The target was small ribosomal subunit protein bS20 from the Bacteroidota/Chlorobiota group.

Target sequence: MPQHVSAEKRVRQTARRRARNRFNKVMMRNALKAVNTAATKDELAENIRQATRILDRLATKGLIHKNFAANRKSKMAHKLAAMAA

Starting nanobody (VHH), numbered sequentially along the chain: QVQLQESGGGLVQAGGSLRLSCAASAAPISRYNVGWYRQAPGKERAAAAAATVGGGTSAADSVKGRFTISRDNAKNTVYLQMNSLKPEDTAVYYCAAQLVDDIDNLYWGQGTQVTVSS

Co-folded model of the target and the binder:
């Protein structure tokens, strides 16, 4: 039955999408953690670049709100500016 | 595209240790965010541990302090060190990888069974 096959395909596609979305949010969380634990200004700057990349991608895909991404980027920019040279 | 093959699963007594390996091929694993996921019978596949390309790591609260993800880029392999194993850790463990710039594609291995007896 085409409907039966389509229903099973939909279940598998939904499960894969949910797993991918959870994976992406875990990666975002890990990237933000790396910013908070950076020991040098160079490390902080690189970690901010990586966190910004994933924040922007997730916001574009609608997995996080654009305001959340903007707020995190603002916080990271202030952290970098406050860090001694 | 990257291909992943898990190994190292098996039967182990509670309190024991096991090290899972995930051999990557067809692409350098150093370019990928990686993770270990597990699926117990009747449950959804859930994250156990994850590592970004930049080195940030995490572990699920239920395994924190017991499981450690690592990678060896020279051997193109990702590891999961599992210590102080409990019967509730029994599951099929999957390696997962995602290219940093391609968040729409998540690649999985075939899985390796871990069974922890009491």

All structures and binding effects described here were predicted by computation, and none was measured in the laboratory.

The first round made the swap Asn33Tyr in CDR1 of the starting design, which served as the template, and the variant scored below it. Asn33 had packed against target Phe23 and Met27, whereas the tyrosine variant could not be placed on the target with confidence. The ring may have been too bulky for this spot.

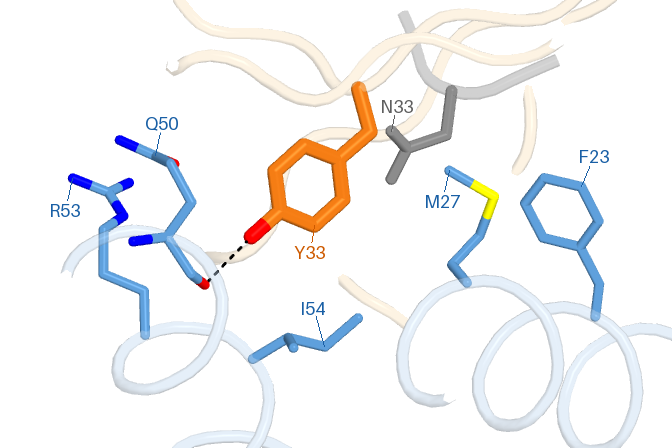
Asn33Tyr near target Phe23, Met27 and Ile54, with the old side chain in gray, the new one in orange and target residues in blue. Here and below, any dashes link polar atoms that lie close in one sampled model; only those that persist from model to model count as bonds in the text.

Round 2 introduced Gly56Val in CDR2, and the modelled interface improved greatly. The glycine had only grazed target Asn30, while valine packed against both Asn30 and Lys33, probably covering surface that had been left open. Framework Tyr37 also gained a hydrogen bond to the backbone of target Phe23. This variant became the template.

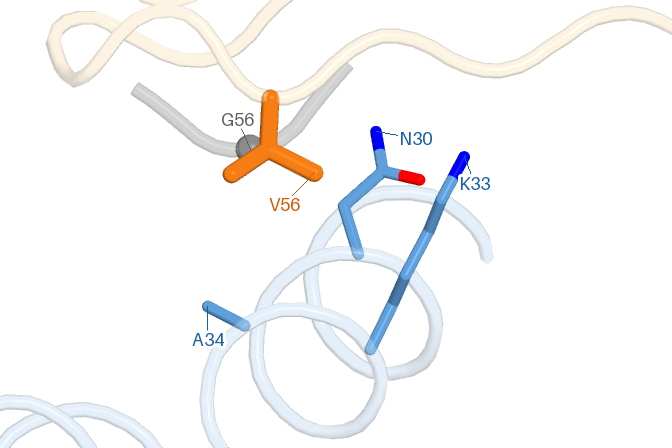
Gly56Val with target Asn30, Lys33 and Ala34.

In round 3, Thr52Leu in CDR2 and Asp104Leu in CDR3 were together predicted to be strongly deleterious. Position 52 shifted its packing from target Asn30 to Met27 and Ala31. Position 104 traded a salt bridge with target Lys61 for packing on that residue and a backbone hydrogen bond to Arg20. Elsewhere, binder Asn33, Tyr37 and Arg45 lost contacts with target Arg22 or Phe23, and binder Lys64 approached the like-charged target Lys33. These wider changes may have outweighed the new packing.

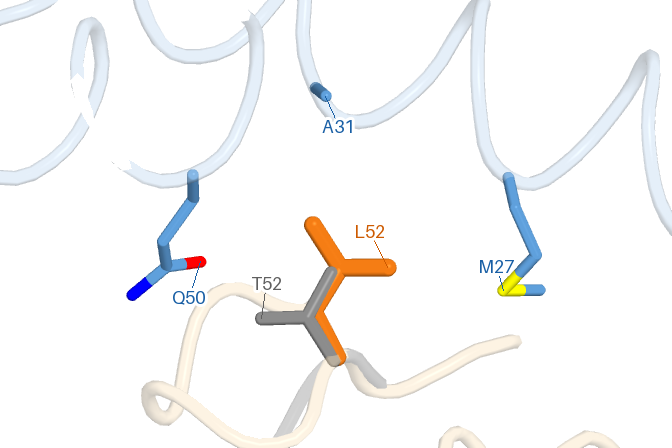
Thr52Leu with target Met27, Ala31 and Gln50, the old binder laid onto the new pose.

Round 4 combined Ser58Gly in CDR2 with Gln98Ile and Asp104Leu in CDR3, and the modelled interaction got stronger. Hydrogen bonds from Ser58 to target Asn30 and from Gln98 to target Asn24 were lost, as was the salt bridge of Asp104. Ile98 still packed on target Phe23, while Leu104 lay against Arg20 and Lys61 and bonded to Arg20 through the backbone. Arginine and lysine have long hydrocarbon stems, which may explain how leucine suited so basic a patch. No swap could be credited alone, and all three entered the template.

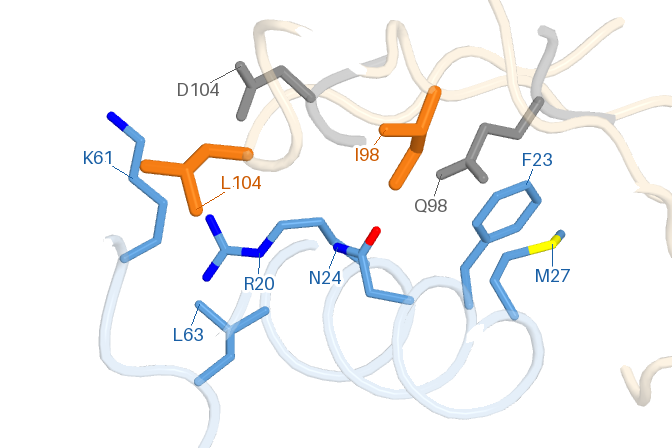
Gln98Ile and Asp104Leu with target Arg20, Phe23, Asn24 and Lys61.

Gly35Asn in CDR1 and Gly54Val in CDR2, paired in round 5, scored far below the template. Gly35 had sat at the edge of target Phe23, and Gly54 had made a backbone hydrogen bond to target Gln50. The variant had no reliable pose. Either new side chain could have caused crowding or strained the backbone.

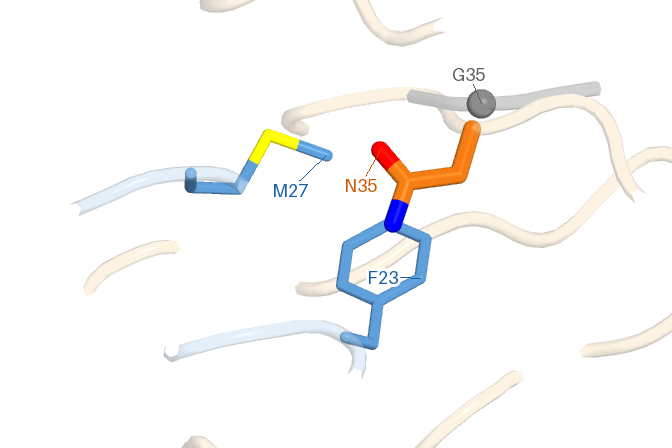
Gly35Asn with target Phe23 and Met27, the variant laid onto the earlier pose.

With Ile103Ala in CDR3, in round 6, the modelled interface deteriorated sharply. Alanine kept the backbone hydrogen bond to target Asn24 but lost all of the isoleucine's packing on Arg57, Leu58 and Lys61. Binder Val100 also stopped packing on target Arg57. A methyl group was apparently too small to fill this site.

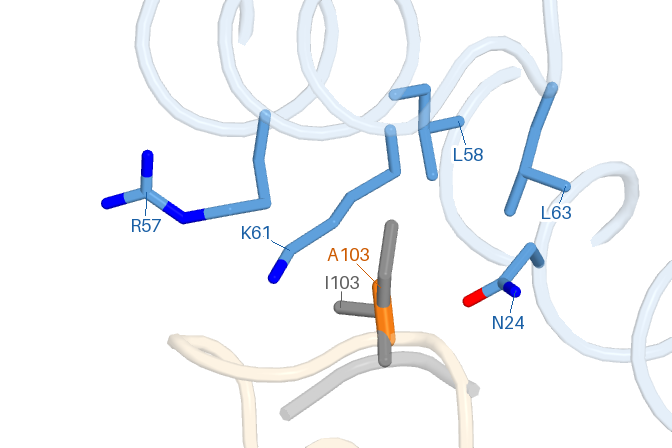
Ile103Ala with target Asn24, Arg57, Leu58 and Lys61.

Round 7 tested Leu106Met in CDR3, and the modelled interaction got much weaker. Both side chains packed on target Ala19, Arg20 and Phe23, so the local contacts did not explain the drop. The losses lay elsewhere: binder Glu44, Gly54 and Val100 gave up contacts with target Arg22, Gln50 and Arg57, respectively.

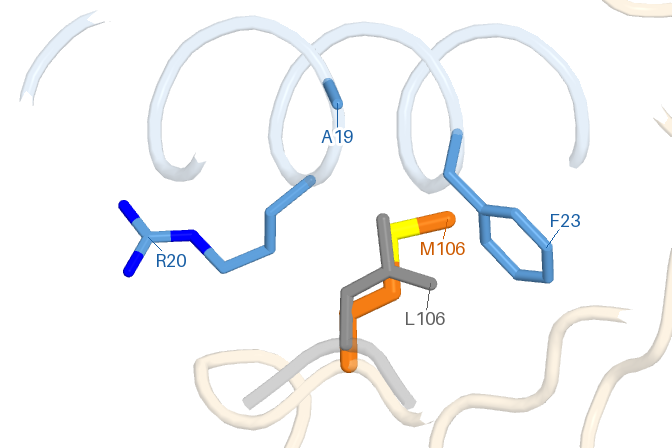
Leu106Met with target Ala19, Arg20 and Phe23.

The round 8 swaps Gly35His, Val56Thr and Asp101Met, one in each CDR, were predicted to be highly deleterious, and no dependable complex emerged. In the template, Val56 had packed on target Asn30 and Ala34, and Asp101 had formed a salt bridge with target Arg57. The effects could not be separated, although this was the second variant to lose its pose when a side chain was added at position 35, beside target Phe23.

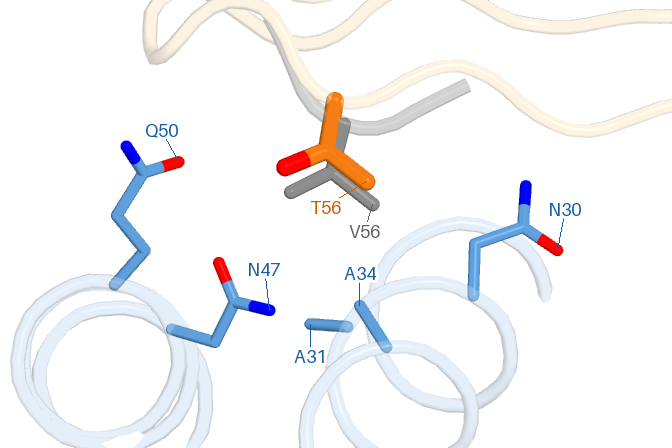
Val56Thr with target Asn30, Ala31 and Ala34, the variant laid onto the earlier pose.

Ala96Val in CDR3, the swap in round 9, scored far below the template. Valine packed on target Phe23 as alanine had, and binder Tyr37, Ala50 and Trp108 even gained contacts with target Ala19 or Phe23. However, Val100 lost its packing on target Arg57. The branched side chain may have nudged the binder into a poorer fit, but the contacts gave no clear cause.

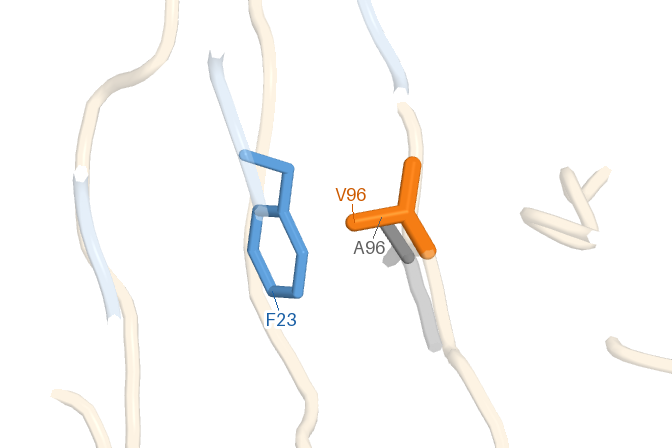
Ala96Val with target Phe23.

In round 10, Leu106Tyr was predicted to be strongly deleterious. Leucine had fitted against target Ala19, Arg20 and Phe23, whereas tyrosine left the binding pose uncertain. A flat ring with a polar tip probably matched this surface less well.

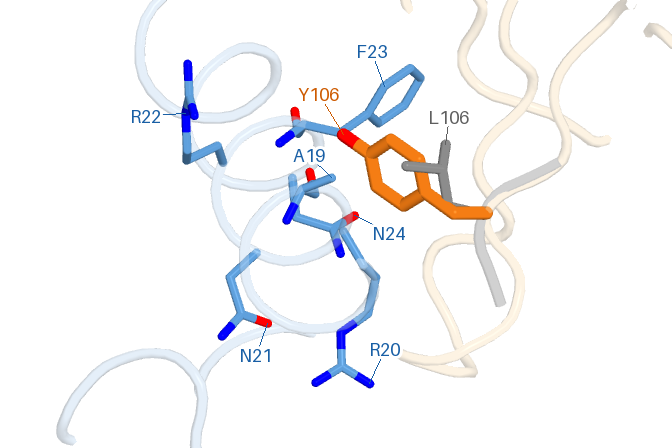
Leu106Tyr with target Ala19, Arg20 and Phe23, the variant laid onto the earlier pose.

Round 11 paired Thr52Leu with Asp101Glu in CDR3, and the result was predicted to be beneficial. Thr52 had packed only on target Met27, while leucine also reached Ala31 and Ile54. Glu101 made no steady contact in place of the salt bridge to target Arg57, and binder Glu44, Gly54 and Val100 each lost a contact. The broader hydrophobic packing was the likelier source of the gain, though neither swap was isolated. Both joined the template. Thr52Leu and Asp104Leu, unfavorable together in round 3, now coexisted, suggesting that their value depended on the surrounding residues.

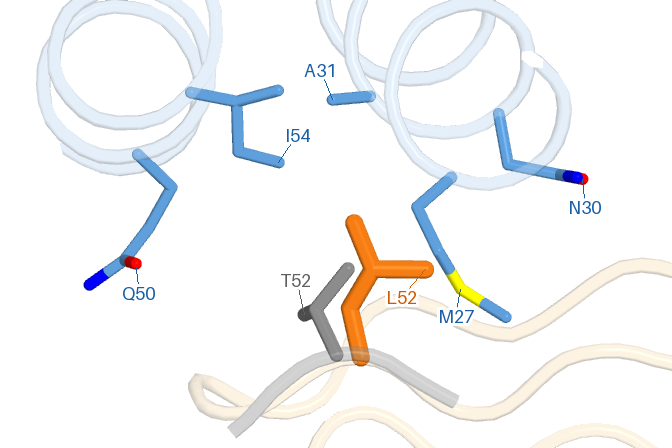
Thr52Leu with target Met27, Ala31 and Ile54.

After Gly58Ala, Ile98Gln and Leu106Phe were introduced in round 12, the modelled interface deteriorated severely, and the binder could not be positioned reliably. Gly58 had only brushed target Asn30, but Ile98 and Leu106 had both packed on target Phe23. Altering two neighbors of that ring at once may have been too disruptive.

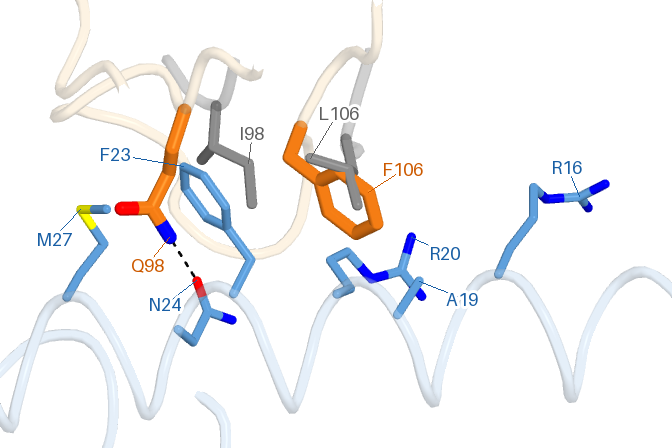
Leu106Phe and Ile98Gln with target Ala19, Arg20, Phe23 and Asn24.

Round 13 placed Ile103Leu, Asn105Leu and Leu106Glu in CDR3, and the variant scored far below the template, with no trustworthy pose. Asn105 had made only marginal contact with target Arg20, whereas Ile103 and Leu106 had each packed on three target residues. A charge beside target Ala19 and Phe23 was one plausible cause, despite the nearby Arg20.

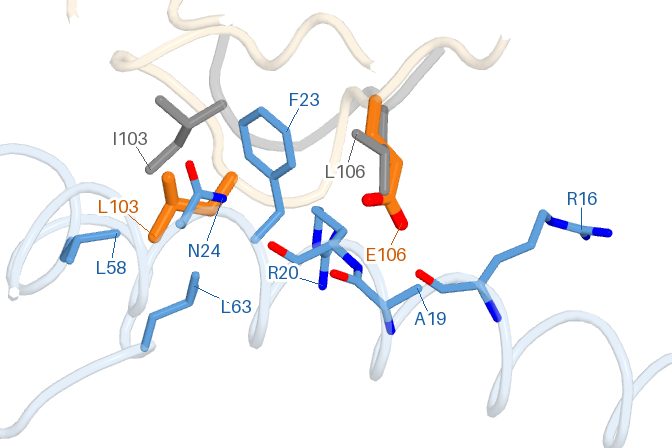
Ile103Leu and Leu106Glu with target Arg20, Phe23, Asn24 and Leu58, the variant laid onto the earlier pose.

Gly58Ser and Leu104Thr, in round 14, made the modelled interaction much weaker. Serine restored the hydrogen bond to target Asn30 and packed against it. Threonine kept the backbone bond to target Arg20 but lost the leucine's packing on Arg20 and Lys61. The regained polar contact apparently did not make up for the shorter side chain at 104.

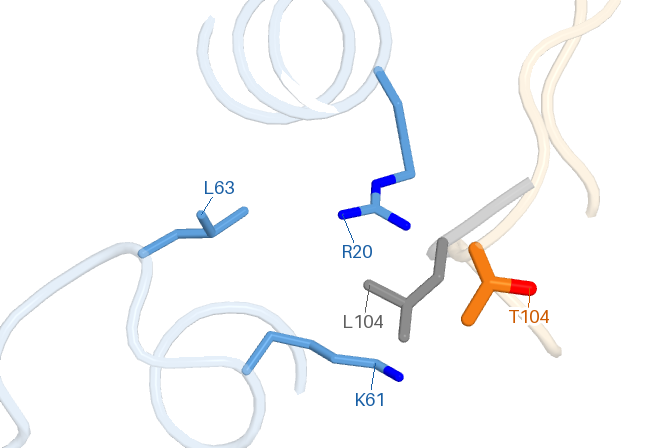
Leu104Thr with target Arg20, Lys61 and Leu63.

In round 15, the CDR1 swaps Asn33Val and Val34Arg were predicted to be highly deleterious, leaving no credible pose. Asn33 had packed on target Met27, and Val34 had scarcely reached Phe23 and Met27. Position 34 usually points into the nanobody core, so arginine may have disturbed the fold supporting the loop.

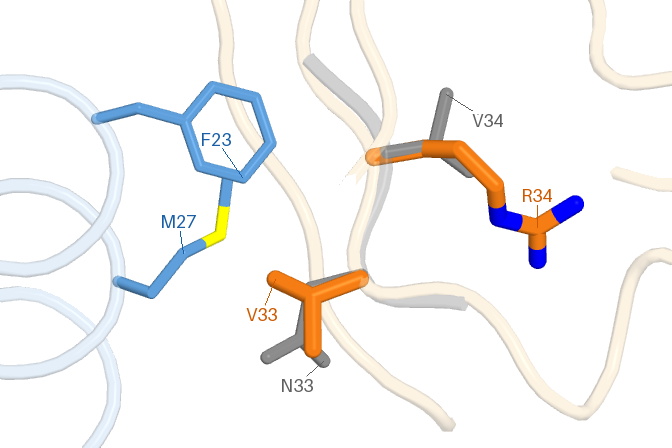
Val34Arg and Asn33Val with target Phe23 and Met27, the variant laid onto the earlier pose.

Round 16 tried Leu106Thr alone, and the modelled interface deteriorated greatly, again without a well-defined pose. Being shorter and more polar, threonine probably could not reproduce the fit of leucine against target Ala19, Arg20 and Phe23.

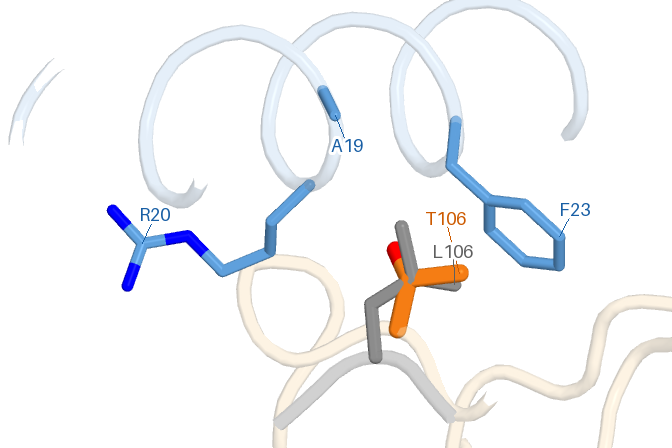
Leu106Thr with target Ala19, Arg20 and Phe23, the variant laid onto the earlier pose.

Gly54Val, made on its own in round 17, scored far below the template. Valine packed on target Gln50, which glycine had only skimmed, and no contact was lost, so the contacts did not account for the result. The CDR2 turn may have needed a backbone shape that glycine adopts more easily.

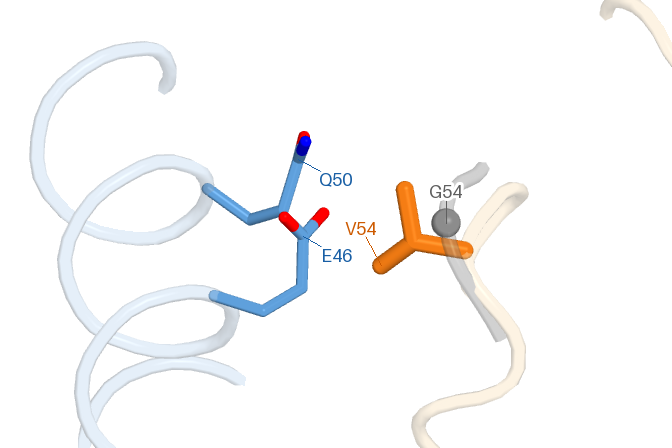
Gly54Val with target Glu46 and Gln50.

Round 18 combined Val100Glu and Leu106Trp in CDR3, and the modelled interaction got far weaker. Glu100 kept the backbone hydrogen bond to target Arg57 and added salt bridges with Arg53 and Arg57. Trp106 retained the leucine's partners and also reached target Arg16, but binder Ala96 lost its packing on target Phe23. The bulky ring may have disturbed the fit there, although neither swap was isolated.

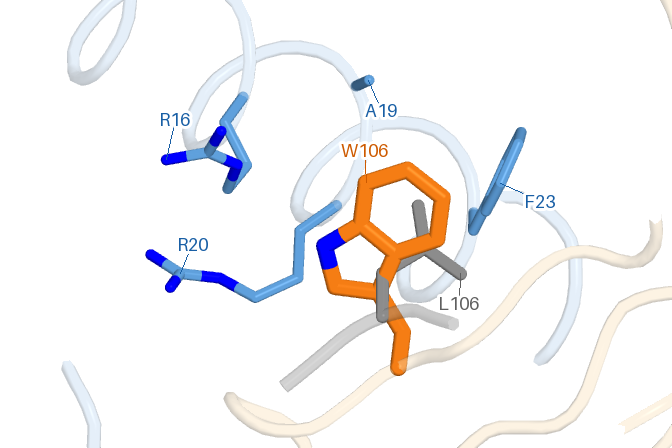
Leu106Trp with target Arg16, Ala19, Arg20 and Phe23.

The best design overall was the round 11 template, which scored far above the start and had a confidently predicted interface. It carried Thr52Leu, Gly56Val, Ser58Gly, Gln98Ile, Asp101Glu and Asp104Leu.

Final sequence: QVQLQESGGGLVQAGGSLRLSCAASAAPISRYNVGWYRQAPGKERAAAAAALVGGVTGAADSVKGRFTISRDNAKNTVYLQMNSLKPEDTAVYYCAAILVEDILNLYWGQGTQVTVSS

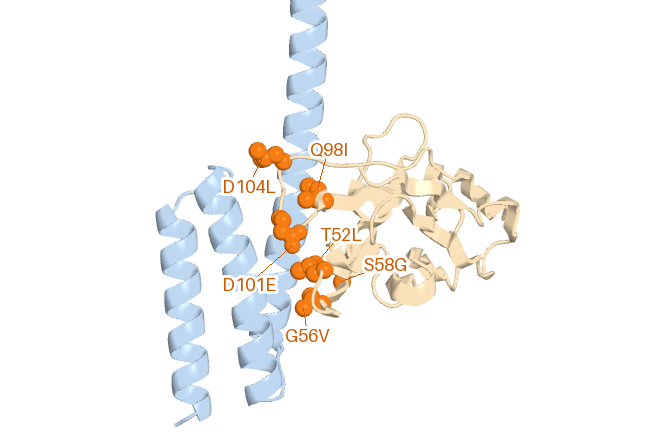
The whole final complex, with the target in pale blue, the binder in pale orange and side chains that differ from the start as orange spheres.

The predictions favored close, mostly aliphatic packing on this helical, basic target. Target Phe23 was central, surrounded by binder Tyr37, Ala96, Ile98 and Leu106. Position 96 did better with alanine than valine, and every variant that replaced Leu106 scored far lower. In CDR3, Ile103 and Leu104 supplied the hydrophobic bulk to cover target Arg20, Arg57, Leu58 and Lys61, supported by backbone hydrogen bonds from positions 100, 103 and 104. In CDR2, the favored residues were valine at 56, against target Asn30 and Ala34, and leucine at 52, against Met27, Ala31 and Ile54.

The models argued against shortening the side chains at 103 and 104, placing tyrosine at 33 or valine at 54, and, less certainly, replacing Val34 or Gly35. Despite the target's positive charge, the predictions favored well-fitted nonpolar side chains over additional salt bridges or side-chain hydrogen bonds.